The starting design is a 63-residue minibinder against a regulatory protein from Streptomycetaceae, possibly a single domain of it.

Target: MARIVIRPDLTDTLHMVATPPAPKLADAATGLVATDRESGAQLYTVQLLETYDGTAQLIKVTVPEGGFDTSLTAGAVVRPVGLLATPWANVFNGQVQHGVAYRAASLASSSATGVSAAPADAPKAAKS

Starting design: DLLDKIAKIKVVLDEQGVLYIAELYDKNGNLLDEIQNETKSDLIKFLKEVGIDPSDYEYEEDF

Backbone model:
């Protein structure tokens, strides 16, 4: 079954690290880390405080190894690059549960966002 | 009743590596249903809430 994947618009949205990246554990007893099946990269989870229009929420974002500065700490401002949102739902025995799971290709530091060496081609209209 | 048919639980990650999916199988290996969550702990919590304690079943993980 195909899942719906959304590319959120991050205009006027800020992200701050709430919990630094930690390995996404496949097996807590052995410490085995989950890997991306296609690339083999180890996967990490980071909690970001997302703020937009006077509201805030915590989102959990999966990021592959190599996609973030290993020195990231809580309070660091980042830009999720290639952010994907996957809505999900459970319906079982009359119980309903839902949410959104996030993945980003990388987390760029805030100091790089204004001078973007990789602008992601997000609206180049300002240059042309 | 779906609960009476479940014989095996297999937990996998989705294609993007963001969702933990519990695949529920009957004794013949037929997929009965899928349950998902953003973390493994929240997935297990929901399974228990709906009457599926993973310790009572054949259980495997494949990530």
């Amino acid at each position: 079954m195909a899942r719906i994947v959304i590319r959120p618009d991050l205009t006027d949205t800020l992200h701050m690290v709430a919990t630094p990246p930690a390995p996404k554990l496949a097996d807590a007893a052995t410490g085995l880390v989950a890997t991306d099946r296609e690339s083999g990269a180890q996967l990490y989870t980071v909690q970001l405080l997302e703020t937009y229009d006077g509201t805030a929420q915590l989102i959990k974002v999966t990021v592959p190894e190599g996609g973030f500065d290993t020195s990231l700490t809580a309070g660091a401002v980042v830009r999720p690059v290639g952010l994907l949102a996957t809505p999900w739902a459970n319906v079982f025995n009359g119980q309903v549960q839902h949410g959104v799971a996030y993945r980003a290709a990388s987390l760029a530091s805030s100091s790089a966002t204004g001078v973007s060496a990789a602008p992601a081609d997000a609206p180049k209209a300002a240059k042309s | 009743d779906l609960l009476d048919k479940i014989a095996k639980i297999k937990v996998v990650l989705d294609e993007q590596g963001v969702l933990y999916i519990a695949e529920l199988y009957d004794k013949n290996g037929n997929l009965l249903d899928e349950i998902q969550n953003e973390t493994k702990s929240d997935l297990i919590k929901f399974l228990k809430e709906v009457g599926i304690d993973p310790s009572d079943y054949e259980y495997e993980e494949d990530f």

The binder's third strand runs alongside the target strand bearing Trp88 and Asn90. Binder residues Leu2, Leu3, Ile35, Phe46, Val50 and Ile52 gather around target Phe92, while the loop carrying Val18 and Leu19 rests on target Ala101. All structures and effects on binding described here are computed, so they are plausible estimates rather than measurements. Every edit is made in the binder and judged against the parent sequence, the best design up to that point.

## Candidate 1

Phenylalanine in place of Tyr20, glutamate in place of Asn37 and methionine in place of Glu61 are together predicted to be helpful. Phe20 stays against target Lys24 and also reaches Ala26, while Glu37 preserves the contacts with target Trp88 and Gln97. Met61 removes a negative charge near target Asp27 and lies against that residue instead. Less repulsion and more nonpolar contact may both contribute. This candidate becomes the parent sequence.

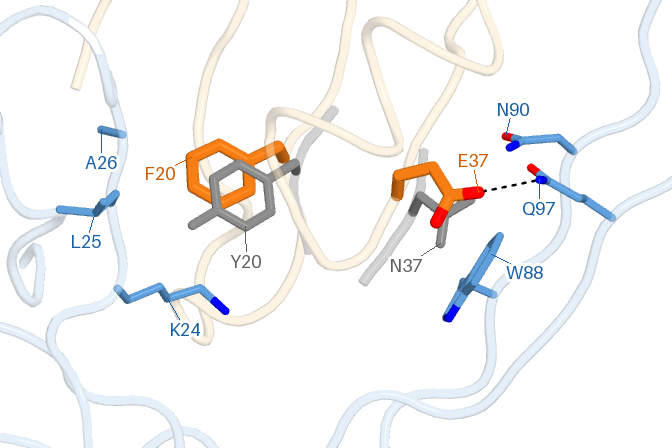
Phenylalanine in place of Tyr20 and glutamate in place of Asn37, with old side chains gray, new ones orange and target residues, including Lys24, Ala26, Trp88 and Gln97, blue. The close-ups each come from a single predicted structure, whose polar contacts are dashed; the text goes by what most predictions agree on, which may be fewer bonds.

## Candidate 2

Combining phenylalanine in place of Leu3, arginine in place of Glu37 and tyrosine in place of Phe46 is predicted to be very harmful. No reliable binding arrangement emerges. Leu3 and Phe46 both border target Phe92, where larger side chains may not fit, and arginine may disturb the hydrogen bond from position 37 to target Gln97.

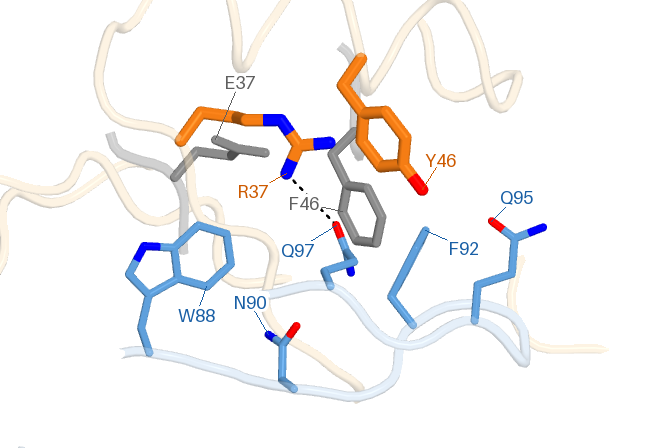
Tyrosine in place of Phe46 and arginine in place of Glu37, with target Trp88, Phe92 and Gln97.

## Candidate 3

With tyrosine in place of Leu19 and aspartate in place of Ile35, the predicted effect is severely harmful. The binder's placement becomes uncertain. In the parent sequence, Leu19 touches target Arg3, Trp88 and Ala101, and Ile35 meets target Phe92. Tyrosine could crowd the first site, while aspartate would put a charge against an aromatic face.

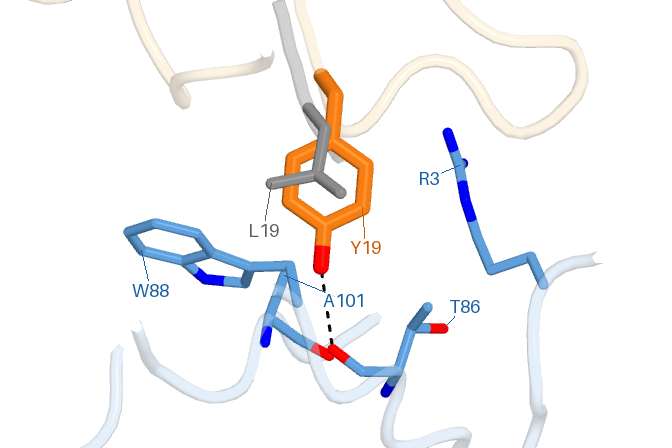
Tyrosine in place of Leu19, with target Arg3, Trp88 and Ala101.

## Candidate 4

Arginine in place of both Ile35 and Glu38 is predicted to be highly harmful. The complex cannot be modelled with confidence. Position 35 gives up a compact hydrophobic partner for target Phe92. Position 38, where glutamate hydrogen-bonds to target Trp88, turns positive near target Lys60, which may cause repulsion.

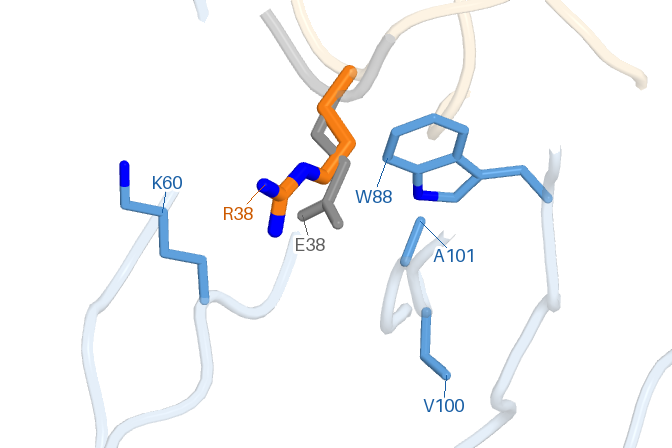
Arginine in place of Glu38, with target Lys60, Trp88 and Ala101.

## Candidate 5

Aspartate in place of Glu15, paired with asparagine in place of Val50, is predicted to be harmful. Position 15 has no consistent target contact in either form. Asn50 still meets target Phe92 but loses Gln95, and binder Leu3 and Phe46 lose touch with target Phe92 and Asn90, respectively. A polar amide probably loosens this hydrophobic cluster.

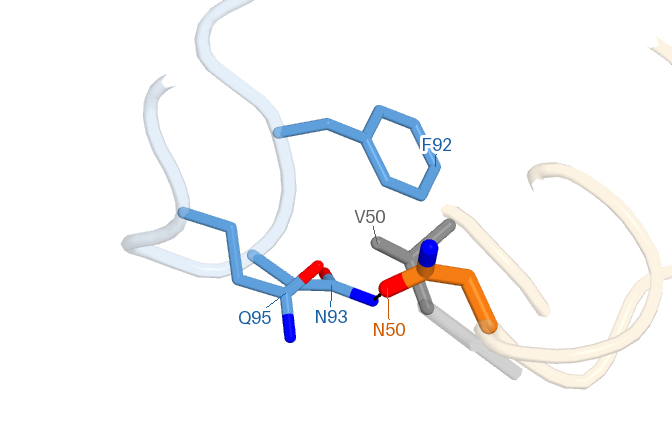
Asparagine in place of Val50, with target Phe92, Asn93 and Gln95.

## Candidate 6

Serine in place of Leu13, glutamine in place of Ile21 and valine in place of Glu38 are predicted to be very harmful as a set. No dependable pose results. Valine cannot reproduce glutamate's hydrogen bond to target Trp88. The other edits put polar groups on binder strands, at positions near target Ala34 and Arg3, and might also weaken the fold.

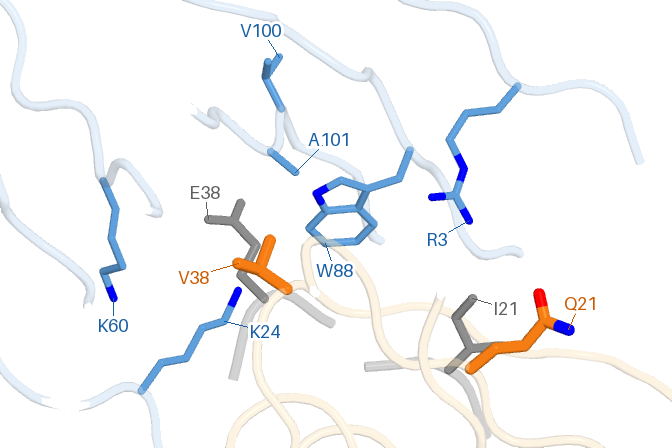
Valine in place of Glu38 and glutamine in place of Ile21, with target Arg3, Lys60 and Trp88.

## Candidate 7

Alanine in place of Val18, glutamine in place of Asp33 and asparagine in place of Glu37 are jointly predicted to be helpful. Ala18 keeps its backbone hydrogen bond to target Lys24 and its contact with Ala101, while binder Gln16 takes over the packing against target Arg103. Gln33 hydrogen-bonds to the target's Val91 backbone and lies against Phe92, both of which the shorter aspartate only grazes. That reach may explain some of the gain. The restored Asn37 makes the same contacts as glutamate, and all three edits enter the parent sequence.

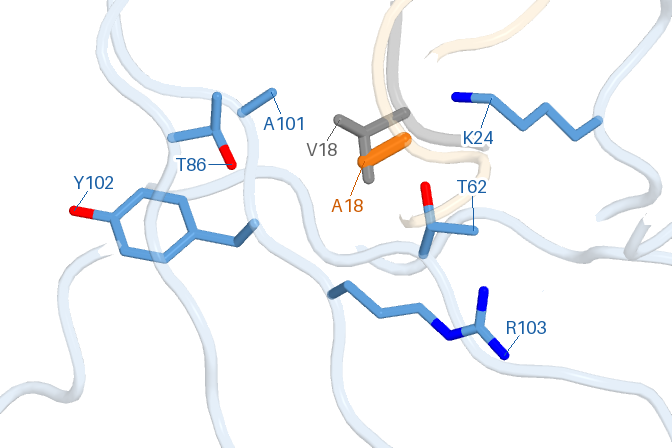
Alanine in place of Val18, with target Lys24, Ala101 and Arg103.

## Candidate 8

With valine in place of Ile21 and tyrosine in place of Glu38, the predicted effect is helpful. Tyr38 gives up glutamate's salt bridge to target Lys60 and its contacts around Trp88. Instead it lies against target Thr45, Lys60 and Val61, hydrogen-bonding to the Val61 backbone. A broad ring with a polar tip plausibly suits this partly polar strand surface. Val21 draws back from target Arg3, which binder Asp14 now touches. Both edits are carried forward.

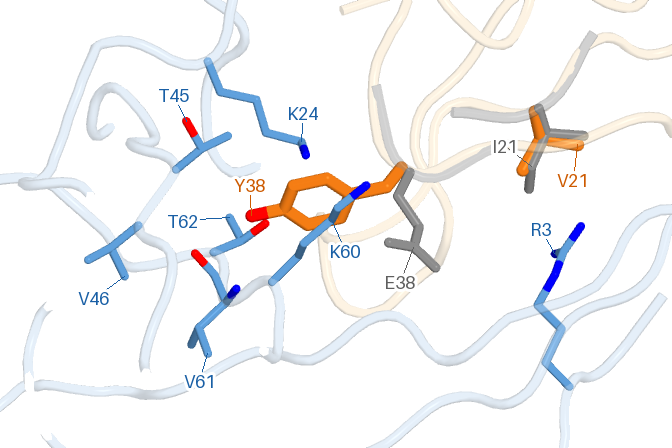
Tyrosine in place of Glu38 and valine in place of Ile21, with target Arg3, Thr45, Lys60 and Val61.

## Candidate 9

Threonine in place of Asp14, aspartate in place of Val21 and methionine in place of Asn37 are predicted to be severely harmful in combination. The modelled pose becomes unreliable. Thr14 removes an acid beside target Arg3, and methionine is poorly suited to replace the hydrogen bond to target Gln97. Aspartate, generally unfavorable in strands, may also unsettle the binder.

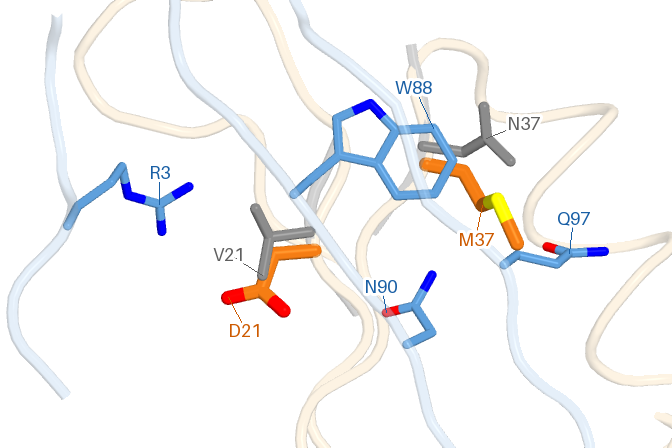
Methionine in place of Asn37 and aspartate in place of Val21, with target Arg3, Trp88 and Gln97.

## Candidate 10

A candidate with valine in place of Leu2, leucine in place of Gln33 and aspartate in place of Glu34 is predicted to be harmful. Val2 still touches target Phe92. Leu33 does too, but forfeits the hydrogen bond to the target's Val91 backbone. Asp34 keeps the salt bridge with target Arg3 but no longer reaches Met1. Binder Ile35 also leaves target Phe92, suggesting a looser fit along the third strand.

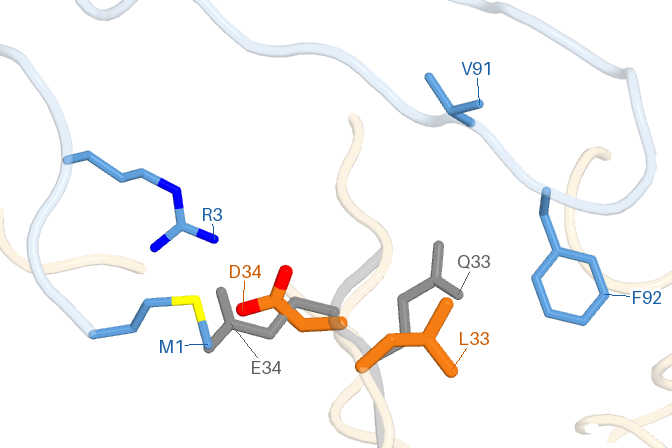
Aspartate in place of Glu34 and leucine in place of Gln33, with target Met1, Arg3, Val91 and Phe92.

## Candidate 11

Isoleucine in place of Leu13 and phenylalanine in place of Leu24 are together predicted to be very harmful. Position 13 shifts from target Ala34 to Arg37, and binder Asp14 loses target Arg3. Yet Phe24 gains packing on target Phe92, and binder Tyr38 gains hydrogen bonding to target Thr62. These contacts do not account for so large a setback.

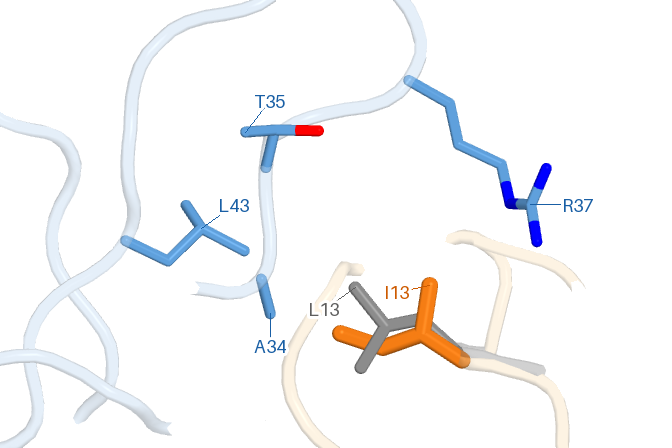
Isoleucine in place of Leu13, with target Ala34, Thr35 and Arg37.

## Candidate 12

Tyrosine in place of both Leu2 and Leu13, with methionine in place of Gln36, is predicted to be harmless, though no improvement. Tyr2 stays on target Phe92, while Tyr13 adds a hydrogen bond to target Lys24 and contact with Leu43. Met36 retains the backbone bond to target Asn90 and the packing on Trp88, but loses glutamine's side-chain hydrogen bonds to target Arg3, Ala89 and Asn90. Gains and losses may cancel, and the parent sequence stands.

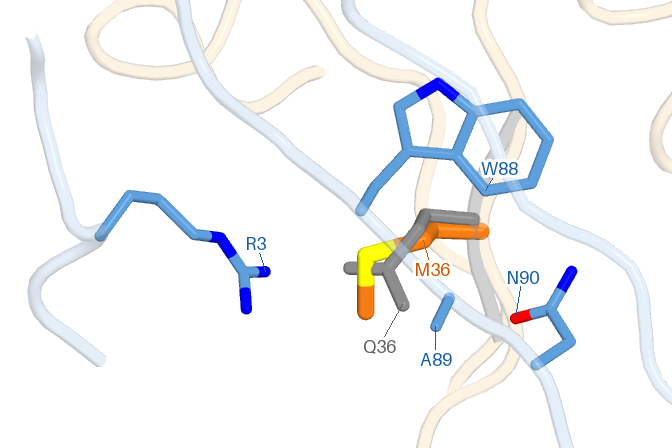
Methionine in place of Gln36, with target Arg3, Trp88, Ala89 and Asn90.

## Candidate 13

Valine in place of Ala18, glutamate in place of Gln33 and glutamate in place of Tyr38 are predicted to be harmful overall. Val18 regains target Arg103. Glu33 touches target Phe92 but lacks a side-chain donor for the Val91 backbone. Glu38 returns to target Trp88 and Ala101, abandoning the surface around Val61. The result is consistent with a preference for Gln33 and Tyr38, although neither is isolated.

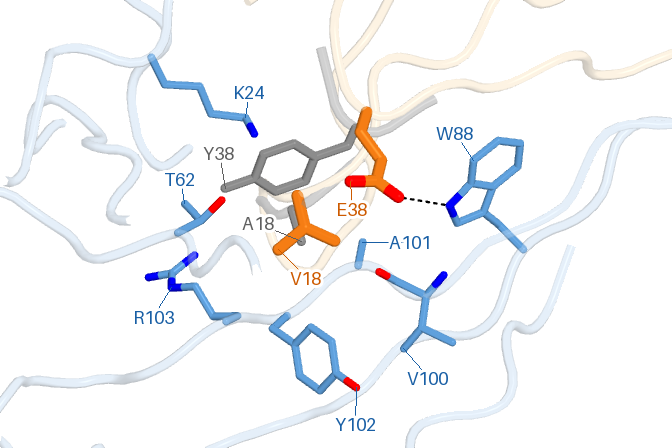
Glutamate in place of Tyr38 and valine in place of Ala18, with target Lys24, Trp88, Ala101 and Arg103.

## Candidate 14

With arginine in place of Leu13, leucine in place of Ile35 and glutamine in place of Val50, the predicted effect is harmful. Arg13 hydrogen-bonds to the target's Thr35 backbone but approaches the like charge of target Arg37. Leu35 preserves the contacts with target Asn90 and Phe92, and Gln50 trades packing on target Gln95 for a hydrogen bond. Repulsion and added polarity beside Phe92 may outweigh the new bonds.

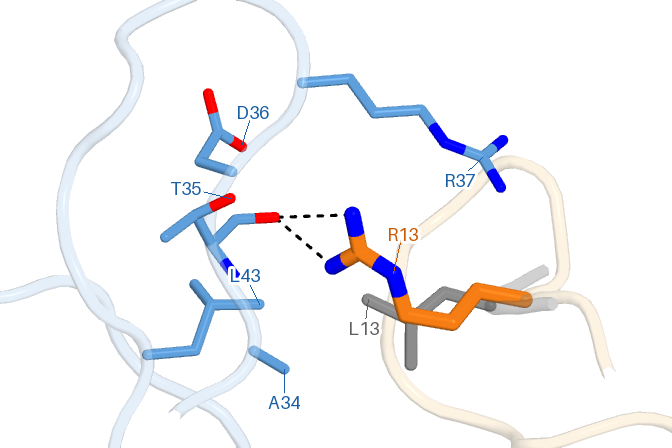
Arginine in place of Leu13, with target Ala34, Thr35 and Arg37.

## Candidate 15

Glutamate in place of Leu19, aspartate in place of Glu34 and histidine in place of Lys40 are predicted to be highly harmful together. No convincing complex forms in the prediction. Glu19 would put a charge against target Trp88 and Ala101, Asp34 shortens the partner of target Arg3, and histidine may not reach the target's Ala26 backbone as lysine does.

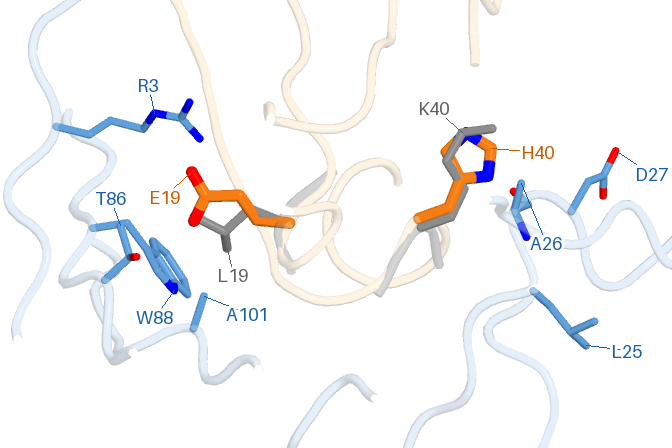
Glutamate in place of Leu19 and histidine in place of Lys40, with target Ala26, Trp88 and Ala101.

## Candidate 16

Alanine in place of Gly17, together with asparagine in place of Gln36, is predicted to be very harmful. Ala17 gains contact with target Thr86. Asn36 keeps its bonds to target Arg3 and Asn90 but misses the Ala89 backbone, a bond also absent from the tolerated methionine candidate. Binder Leu13 and Gln16 lose target Ala34 and Val5, respectively, so replacing the flexible glycine may reshape the loop, though the contacts leave the cause uncertain.

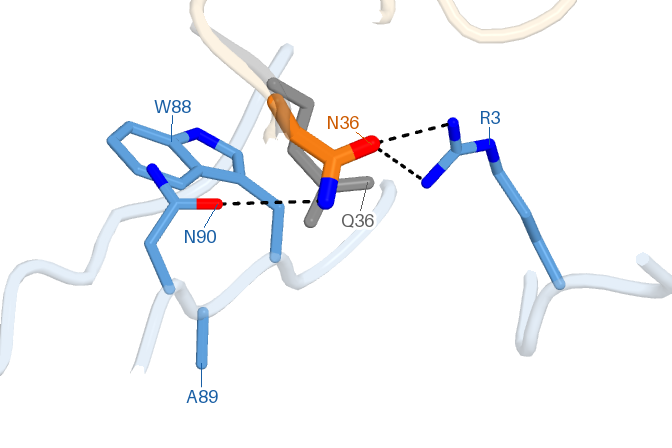
Asparagine in place of Gln36, with target Arg3, Trp88, Ala89 and Asn90.

## What the target favors

The best design is candidate 8, predicted to be far better than the start, with a confidently modelled interface. It differs from the start by Ala18, Phe20, Val21, Gln33, Tyr38 and Met61.

Final design: DLLDKIAKIKVVLDEQGALFVAELYDKNGNLLQEIQNYTKSDLIKFLKEVGIDPSDYEYEMDF

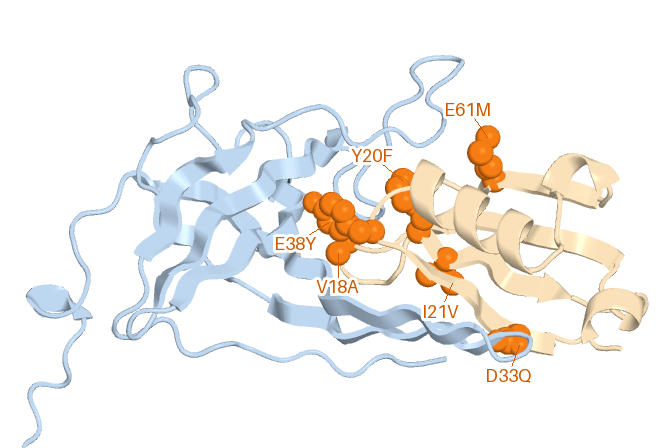
The whole final complex, with the target pale blue, the binder pale orange and side chains that differ from the start as orange spheres.

Because edits always come in groups, preferences at single positions remain inferences. The predictions favor hydrophobic side chains around target Phe92, supplied by binder Leu2, Leu3, Ile35, Phe46, Val50 and Ile52, and leucine at binder position 19 against target Trp88 and Ala101.

Along the binder's third strand, they favor polar side chains with enough reach: Gln33 for the target's Val91 backbone, Glu34 for target Arg3, and asparagine or glutamate at 37 for target Gln97. Binder Gln36 links to target Asn90, though methionine is tolerated in one combination. Further along the interface, the favored arrangement has binder Tyr38 against target Thr45, Lys60 and Val61, binder Phe20 against target Lys24 and Ala26, and small residues at binder positions 17 and 18.

The predictions argue against charges at binder positions 19 and 35, polar residues at 21 and 50, and like charges facing target Asp27, Arg37 or Lys60. They also suggest caution in replacing binder Gly17 or adding bulk around target Phe92, since new contacts do not by themselves make a better design.